Variants of an antibody Fv against a bacterial VOC family protein

The target was a bacterial member of the VOC (vicinal oxygen chelate) family, a group of metalloenzymes and related proteins. Its sequence, which may be one domain of a longer protein, was:
Target: MHRSRLCAIVIDVNDLDEGARFWASALGTTVSSTEPPYAWLKGGAGDLMVGVQLVPEPKTAKSRVHLDFESDDIEAEVTRLEQLGARRQQFSDHWWVMEDPFDNEFCVVARDAAEMSGTAATWEA

The binder was an antibody Fv, a heavy and a light variable domain, and it began as:
Starting design: VH: EVQLVESGGGVVQPGRSLRLSCAASGFTFSDSYMHWVRQAPGKGLEWVAVILPPIDYTYYADSVKGRFTISRDNSKSTLYLQMNNLRAEDTAVYYCARKKFLKIFYPGKVNAKLDYWGQGTLVTVSS VL: QSVLTQPPSVSAAPGQKVTISCSGSSSINDDVFVSWYQQLPGTAPKLLIYDDNKRPSGIPDRFSGSKSGTSATLGITGLQTGDEADYYCGTWDSSTYSIVFGGGTKLTVL

In silico complex, binder last:
Amino acid sequence: MHRSRLCAIVIDVNDLDEGARFWASALGTTVSSTEPPYAWLKGGAGDLMVGVQLVPEPKTAKSRVHLDFESDDIEAEVTRLEQLGARRQQFSDHWWVMEDPFDNEFCVVARDAAEMSGTAATWEA
Amino acid sequence: EVQLVESGGGVVQPGRSLRLSCAASGFTFSDSYMHWVRQAPGKGLEWVAVILPPIDYTYYADSVKGRFTISRDNSKSTLYLQMNNLRAEDTAVYYCARKKFLKIFYPGKVNAKLDYWGQGTLVTVSS
Amino acid sequence: QSVLTQPPSVSAAPGQKVTISCSGSSSINDDVFVSWYQQLPGTAPKLLIYDDNKRPSGIPDRFSGSKSGTSATLGITGLQTGDEADYYCGTWDSSTYSIVFGGGTKLTVL
């Protein structure tokens, strides 16, 4: 008899400090600890840890797993993320595909404010 | 059996250079974090430098940055410390030490778990 | 720059118990595991406690570790004359990418 669980999401980056700052700011949290090649974020995904891992290789293909963020104002959220270093890739009727500074794809999807989780971060204009 | 054996210590004049070696055996050397730690006579432990995979990233204490270079030859399982422009305050026993785990045992936690140490090599910097 | 503070010395008689503290308001927290090292006279340091409270194979259970808030404690029970050594705590410092050691505690067994 043995046990297992999913315990973390780890995002590969090519600069550890830049990657940690981007994702901490994007998730509305802080960097809790850094020991190369890893940096860990304080919270940010419920019970899952979120971290970044320094890797030497550039990203060369589309991700087969990506993160989705919901927002009640996707243009405001995407503008915020661009100020942190993200780039817009493609808009569909209901979401933006974004890239972090290291070409990792993620999405910002529209959600009515009334349907948003109480755990969502609030950003002031 | 894990073994770490330092060599290359000696007496040198200020401004000169020395290269220390640490011969490693009994573990997968290329997957390990390798550290140098020094201890001045009668003093406590002072961390010096680390080299870590996959492409041998290096980090240094401020007191040695720009003067010391940590490196390794994975084919020989040997760690090196090139010490340039030596000063009297660099006088110490120099230990190599291993951190075994490359993978995070507890995501979100960090540690200074140096589980094996060599016996050290003495560097004396004096006129 | 992070600092770990230890008492410079402690002493007790054989068979007794001692504790050695390690304080670090900026170096010790819930995300930072504390390690302890024993350095017998004339020898290299040896890992004694890791991950706050775990013992490597071969370390007897009379050595124990704990952490609360910004402080860690090494406990030694059933003191023996062979326990006479210097003891160091150590942590990883995420701000400087380095290991910080406490100043060391000399244990004398009287």

Residues are numbered sequentially along each chain, not by an antibody scheme. The structures described here, and every gain, loss or lack of change in binding, are computational estimates rather than measurements. Each variant was built on the best design so far and replaced it only if predicted to bind better.

In the starting model, both chains met a target surface running from Ser32 to Trp40, with Ala8, Asp17, Met49 and the Leu54 to Pro56 stretch around it. Heavy Tyr33 (CDR-H1) hydrogen-bonded through its side chain to the backbone of target Pro36, and CDR-H2 residues Pro54, Ile55, Tyr57 and Tyr59 lay against Leu54, Pro56 and Pro36. In CDR-H3, Lys99 formed a salt bridge with Glu35, Pro107 sat among Ala8, Trp40 and Met49, Val110 touched Glu35, and the backbone of Gly108 hydrogen-bonded to Ser33. Light-chain CDR-L3 supplied Trp92 and Ser94, both hydrogen-bonded to the backbone of Thr34, and Tyr97, hydrogen-bonded to Asp17.

The first variant combined heavy P107Q and V110H with light S94N. Following these substitutions, binding to the target was predicted to be greatly reduced, so the starting design was kept. Heavy Pro107 had filled an apolar spot beside Ala8, Trp40 and Met49, where the polar amide of glutamine was probably less at home. The model could not place the altered complex reliably, so the new contacts are unknown.

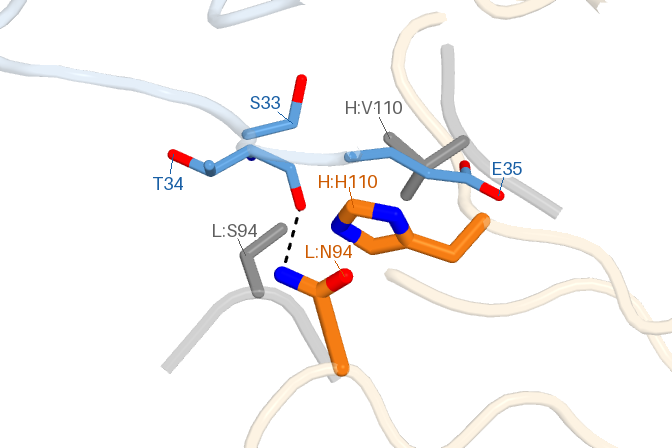
Heavy V110H and light S94N near target Ser33, Thr34 and Glu35, with the old side chains in gray, the new ones in orange and the target in blue. The close-ups each come from a single predicted structure, whose polar contacts are dashed; the text counts only contacts that most of the models share.

The next variant carried heavy L52W and K99R. After these substitutions, the predicted affinity for the target was lower, and the starting design remained the best. Arginine keeps the positive charge that lysine 99 offered to Glu35, so lost charge does not explain the result. Leu52, in CDR-H2, had only grazed Pro36 and Pro37, and the much larger tryptophan may have been too bulky there. No trustworthy pose was available to check this.

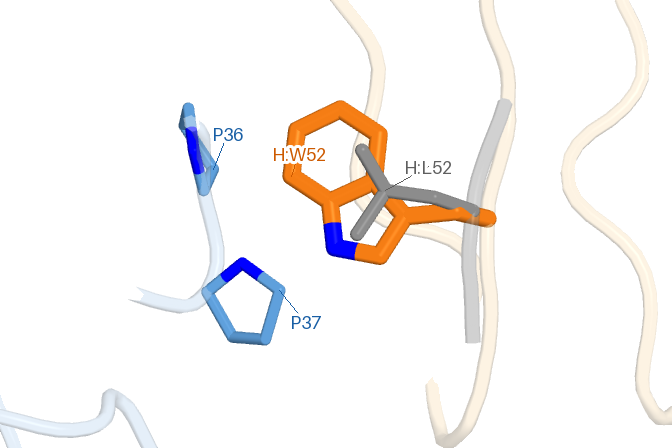
Heavy L52W beside target Pro36 and Pro37.

Two CDR-L3 positions changed together in the following variant, light W92L and S94K. On this prediction, the pair would make binding much weaker, and it was not carried forward. Trp92 had lain against Glu35 and Pro36 while its side chain hydrogen-bonded to the backbone of Thr34. Leucine is apolar and cannot form that hydrogen bond, a likely part of the loss, though the share due to S94K is unknown.

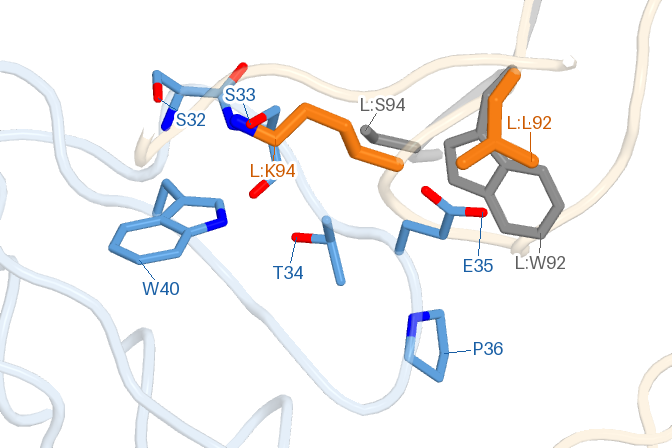
Light W92L and S94K, laid onto the earlier design's pose, near target Ser32, Ser33, Thr34, Glu35, Pro36 and Trp40.

Heavy L52I, I55G and Y57G were then combined with light S94T. For binding to the target, this set was predicted to be detrimental, and the starting design stood. Ile55 had covered Pro56 and Tyr57 had covered Leu54. Glycine has no side chain to do either job, which plausibly accounts for some of the loss. The milder changes at 52 and 94 cannot be judged separately.

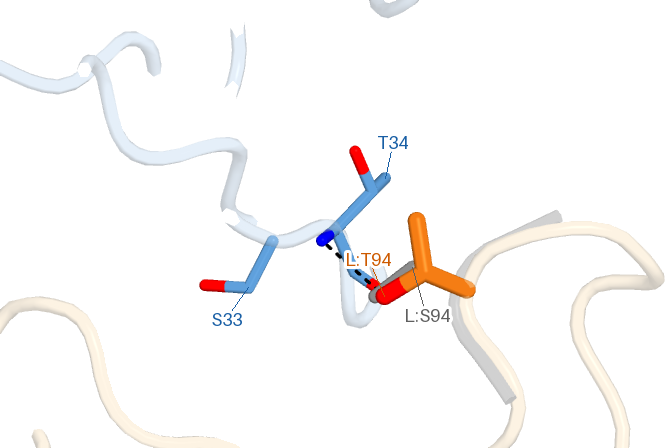
Light S94T near target Ser33 and Thr34.

The next variant held heavy P54L, L102H and G108E. Following these substitutions, binding to the target was predicted to be essentially unaltered, so the starting design was retained. Residue 108 lost its backbone hydrogen bond to Ser33, and Glu108 made only slight contact with Ser32 and Ser33. Pro107 also left Ala8. Meanwhile, heavy Tyr33 settled on Pro36, Ile55 on Leu54 and Phe101 on Tyr38. The gains and losses may simply have balanced.

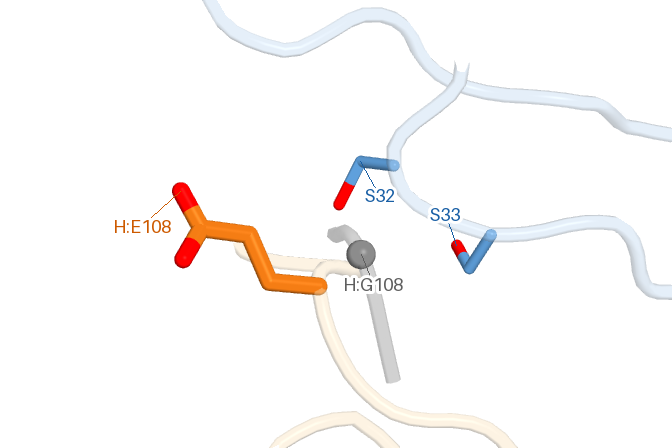
Heavy G108E near target Ser32 and Ser33, with the old binder laid onto the new pose.

A smaller variant paired heavy L52T with light D30E, in CDR-L1. After these substitutions, the predicted affinity for the target was much higher, and this became the best design so far. Light Asp30 had made no steady contact, whereas Glu30 formed a salt bridge with Lys42, a pairing of opposite charges that probably helped. Thr52 rested on Pro36, and light Asp31 hydrogen-bonded to Ser32. Some contacts disappeared, including Pro54 with Pro56, and the two substitutions were never separated.

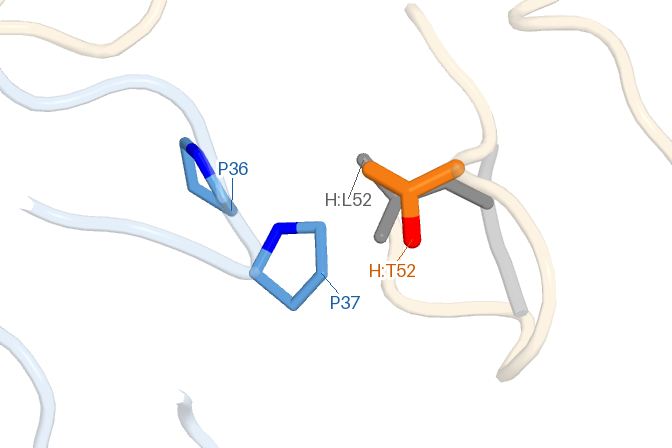
Heavy L52T beside target Pro36 and Pro37.

On that design, heavy Y33W, Y59N and N111F were joined by light S94L. On this prediction, the four would make binding much weaker, and they were dropped. At light 94, leucine lacks the hydroxyl with which serine had hydrogen-bonded to the backbone of Thr34, one plausible cost. Tyr33 and Tyr59 had both served the Pro36 region, but the model gave no dependable view of their replacements.

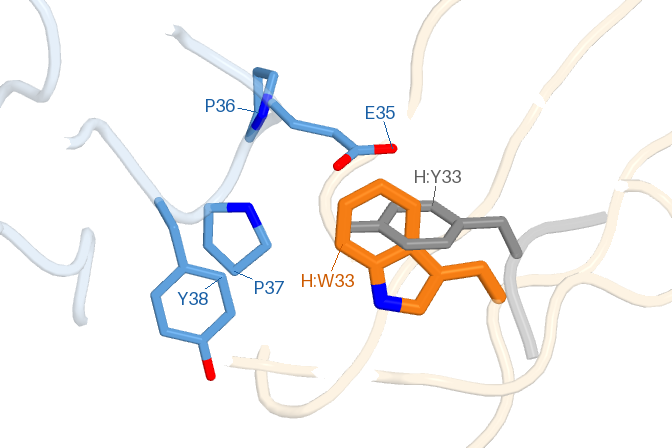
Heavy Y33W near target Glu35, Pro36, Pro37 and Tyr38.

Heavy G108D and light Y97P came next. For binding to the target, the pair was predicted to be strongly detrimental, and the previous best was kept. Light Tyr97 had hydrogen-bonded to Asp17 and touched Thr34 and Pro36, while Pro97 kept only Pro36. Proline has no polar side-chain group with which to replace the lost hydrogen bond. The backbone of residue 108 still bonded to Ser32 but no longer to Ser33.

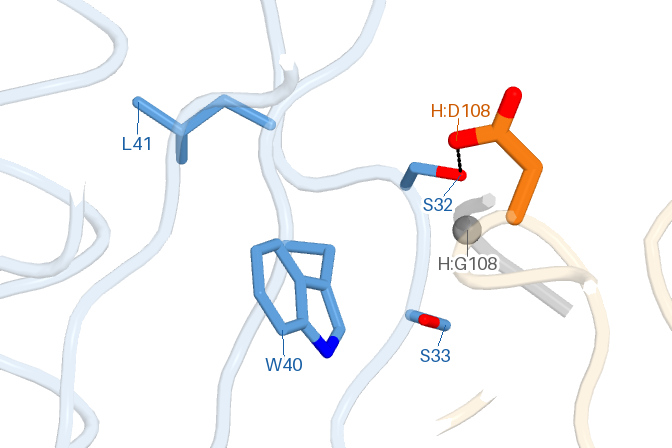
Heavy G108D near target Ser32, Ser33, Trp40 and Leu41.

Another variant brought together heavy Y57S and P107I with light Y97F. Following these substitutions, binding to the target was predicted to be reduced, and the best design so far did not change. Phe97 still lay on Thr34 and Pro36, but without tyrosine's hydroxyl it lost the hydrogen bond to Asp17, a likely contributor. Ser57 only brushed Leu54, and the salt bridge from light Glu30 to Lys42 vanished. Ile107 did reach both Trp40 and Met49.

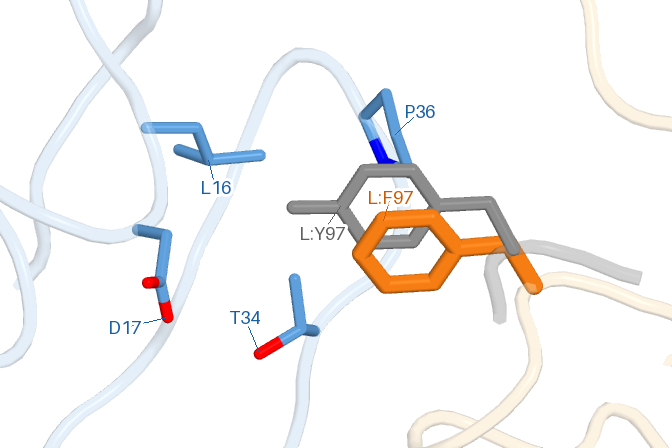
Light Y97F near target Leu16, Asp17, Thr34 and Pro36.

Position 97 changed again in a variant with heavy F105P and N111G and light F33Y and Y97K. After these substitutions, the predicted affinity for the target was higher, and the variant became the new best. Lys97 exchanged the hydrogen bond for a salt bridge with Asp17, and this match of opposite charges probably favored binding. Pro105 packed against Trp40, and the backbone of heavy Lys103 hydrogen-bonded to the same residue. The contribution of each substitution remains unresolved.

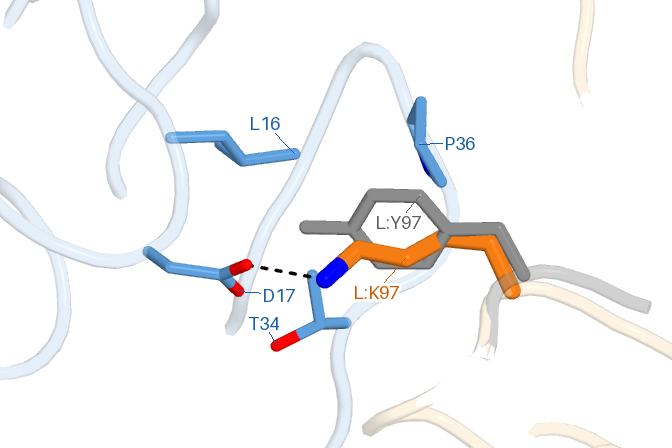
Light Y97K near target Leu16, Asp17, Thr34 and Pro36.

The next variant altered CDR-H3 alone, with heavy I104F, Y106P and P107E. On this prediction, the three would make binding stronger, and they were carried forward. Ile104 had touched Trp40 and Met49, and Phe104 reached Cys7 and Ala8 as well. Its larger aromatic side chain probably suited this mostly apolar pocket. Glu107 merely skimmed Ser32, and Pro106 made no steady contact.

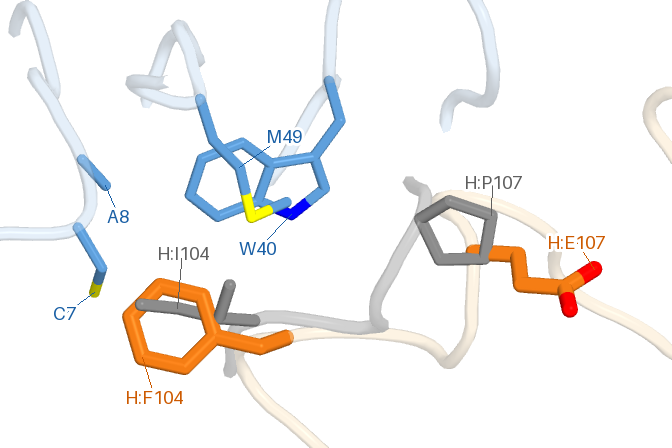
Heavy I104F and P107E near target Cys7, Ala8, Trp40 and Met49.

Heavy T52E and F104M were then tried with light K97E. For binding to the target, the set was predicted to be strongly detrimental, and it was set aside. Glu97 would put a negative charge where Lys97 had paired with Asp17, so repulsion is a reasonable suspicion. Without a reliable pose, the effects of the two heavy-chain changes cannot be told apart from it.

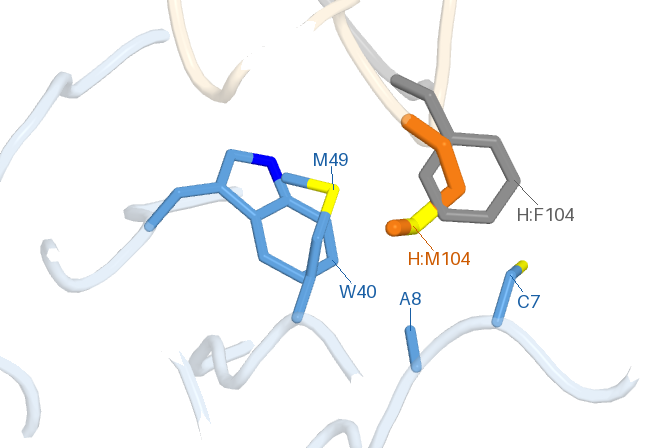
Heavy F104M near target Cys7, Ala8, Trp40 and Met49.

A further variant contained heavy Y33I, Y57H and F104R, plus light K97G. Following these substitutions, binding to the target was predicted to be greatly reduced, and the best design so far held its place. Arg104 would bring a charge into the pocket that Phe104 had filled, which probably suits it poorly. Three other contact residues changed at once, so the blame cannot be assigned.

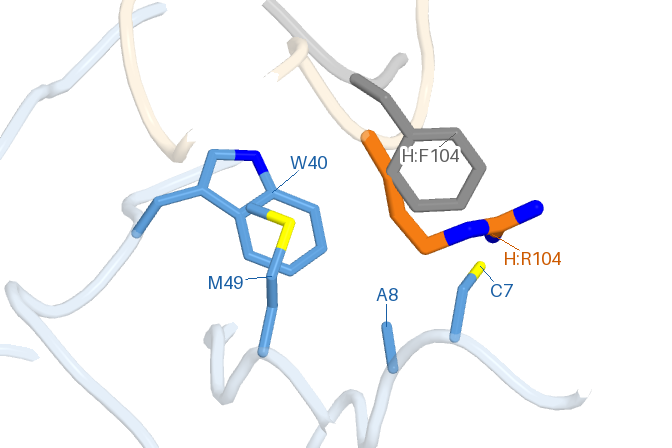
Heavy F104R near target Cys7, Ala8, Trp40 and Met49.

Heavy P53S, I55R and K103T made up the next variant. After these substitutions, the predicted affinity for the target was much lower, and none was kept. The contacts do not explain so large a drop. Arg55 still lay on Pro56, and Thr103 kept both its contact with Tyr38 and its backbone hydrogen bond to Trp40. The visible loss was Thr52's contact with Pro36.

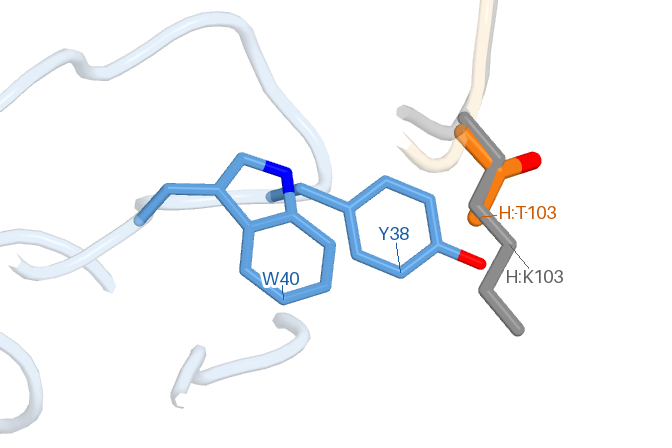
Heavy K103T near target Tyr38 and Trp40.

CDR-H3 was changed at three contact points by heavy K99N, F101L and F104G. On this prediction, the trio would make binding much weaker, and the earlier design was retained. Lys99 had bridged to Glu35, Phe101 had lain on Tyr38, and Phe104 had filled its pocket. Glycine would leave that pocket empty, probably a substantial cost, though the complex could not be modelled with confidence.

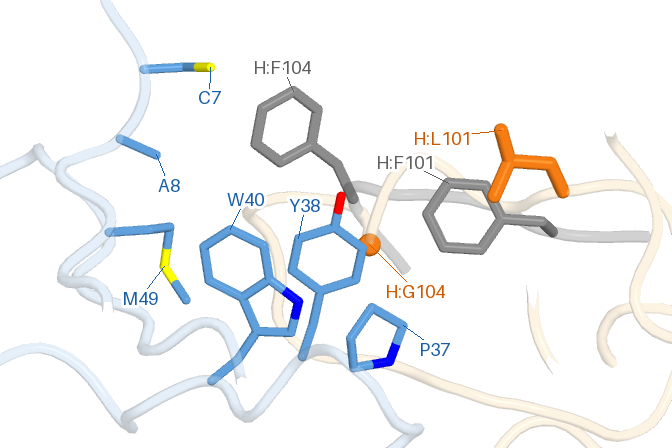
Heavy F101L and F104G near target Cys7, Ala8, Pro37, Tyr38, Trp40 and Met49.

The last variant joined heavy P53F and I55A with light D31F and S94V. For binding to the target, the set was predicted to be strongly detrimental, and it was rejected. In the best design so far, light Asp31 had formed the salt bridge with Lys42. Phe31, uncharged, turned up against Ser32 instead, and that lost charge pair may explain part of the drop. Val94 lost the hydrogen bond to Thr34, and Ala55 no longer touched Pro56.

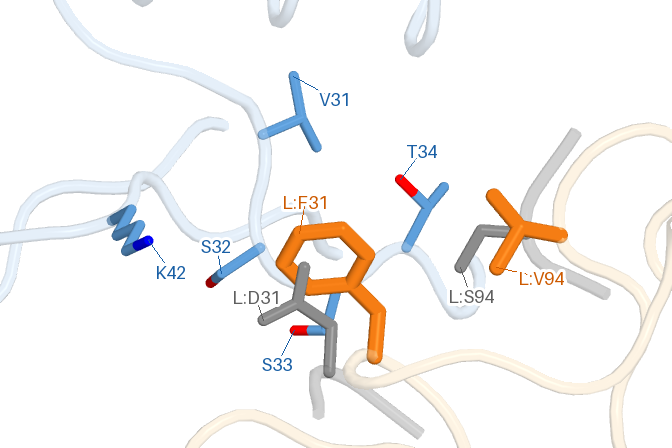
Light D31F and S94V near target Val31, Ser32, Ser33, Thr34 and Lys42.

The overall best was therefore the variant that introduced heavy I104F, Y106P and P107E, which also carried the substitutions kept before it. Its binding was predicted to be far stronger than that of the starting design.
Final design: VH: EVQLVESGGGVVQPGRSLRLSCAASGFTFSDSYMHWVRQAPGKGLEWVAVITPPIDYTYYADSVKGRFTISRDNSKSTLYLQMNNLRAEDTAVYYCARKKFLKFPPEGKVGAKLDYWGQGTLVTVSS VL: QSVLTQPPSVSAAPGQKVTISCSGSSSINEDVYVSWYQQLPGTAPKLLIYDDNKRPSGIPDRFSGSKSGTSATLGITGLQTGDEADYYCGTWDSSTKSIVFGGGTKLTVL

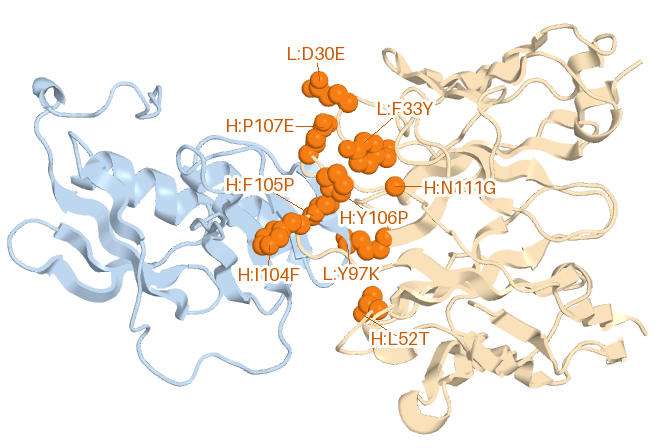
The whole final complex, with the target in pale blue, the binder in pale orange and the side chains that differ from the start shown as orange spheres.

Taken together, the predictions favor a binder that matches this target's charges and fills its apolar pocket. Light position 97 should carry a lysine for Asp17; tyrosine served earlier, while variants with proline, phenylalanine, glutamate or glycine there all fared worse. Heavy Lys99 suits Glu35, and an acidic residue in CDR-L1, Asp31 in the final model, suits Lys42. Heavy 104 should be a large aromatic, phenylalanine, among Cys7, Ala8, Trp40 and Met49; methionine, arginine and glycine all appeared in losing variants. Around Pro36, Leu54 and Pro56, the predictions favor keeping heavy Tyr33, Thr52, Ile55, Tyr57 and Tyr59. Light Trp92 and Ser94 are best left to hold the backbone of Thr34. Glycine at heavy 108 looks the safer choice, although glutamate was tolerated in one variant. What to avoid is a negative charge facing Asp17, a charged or missing side chain in the Phe104 pocket, and the loss of side chains that cover the prolines. Because every variant changed several residues at once, these are leanings at each position, not isolated effects.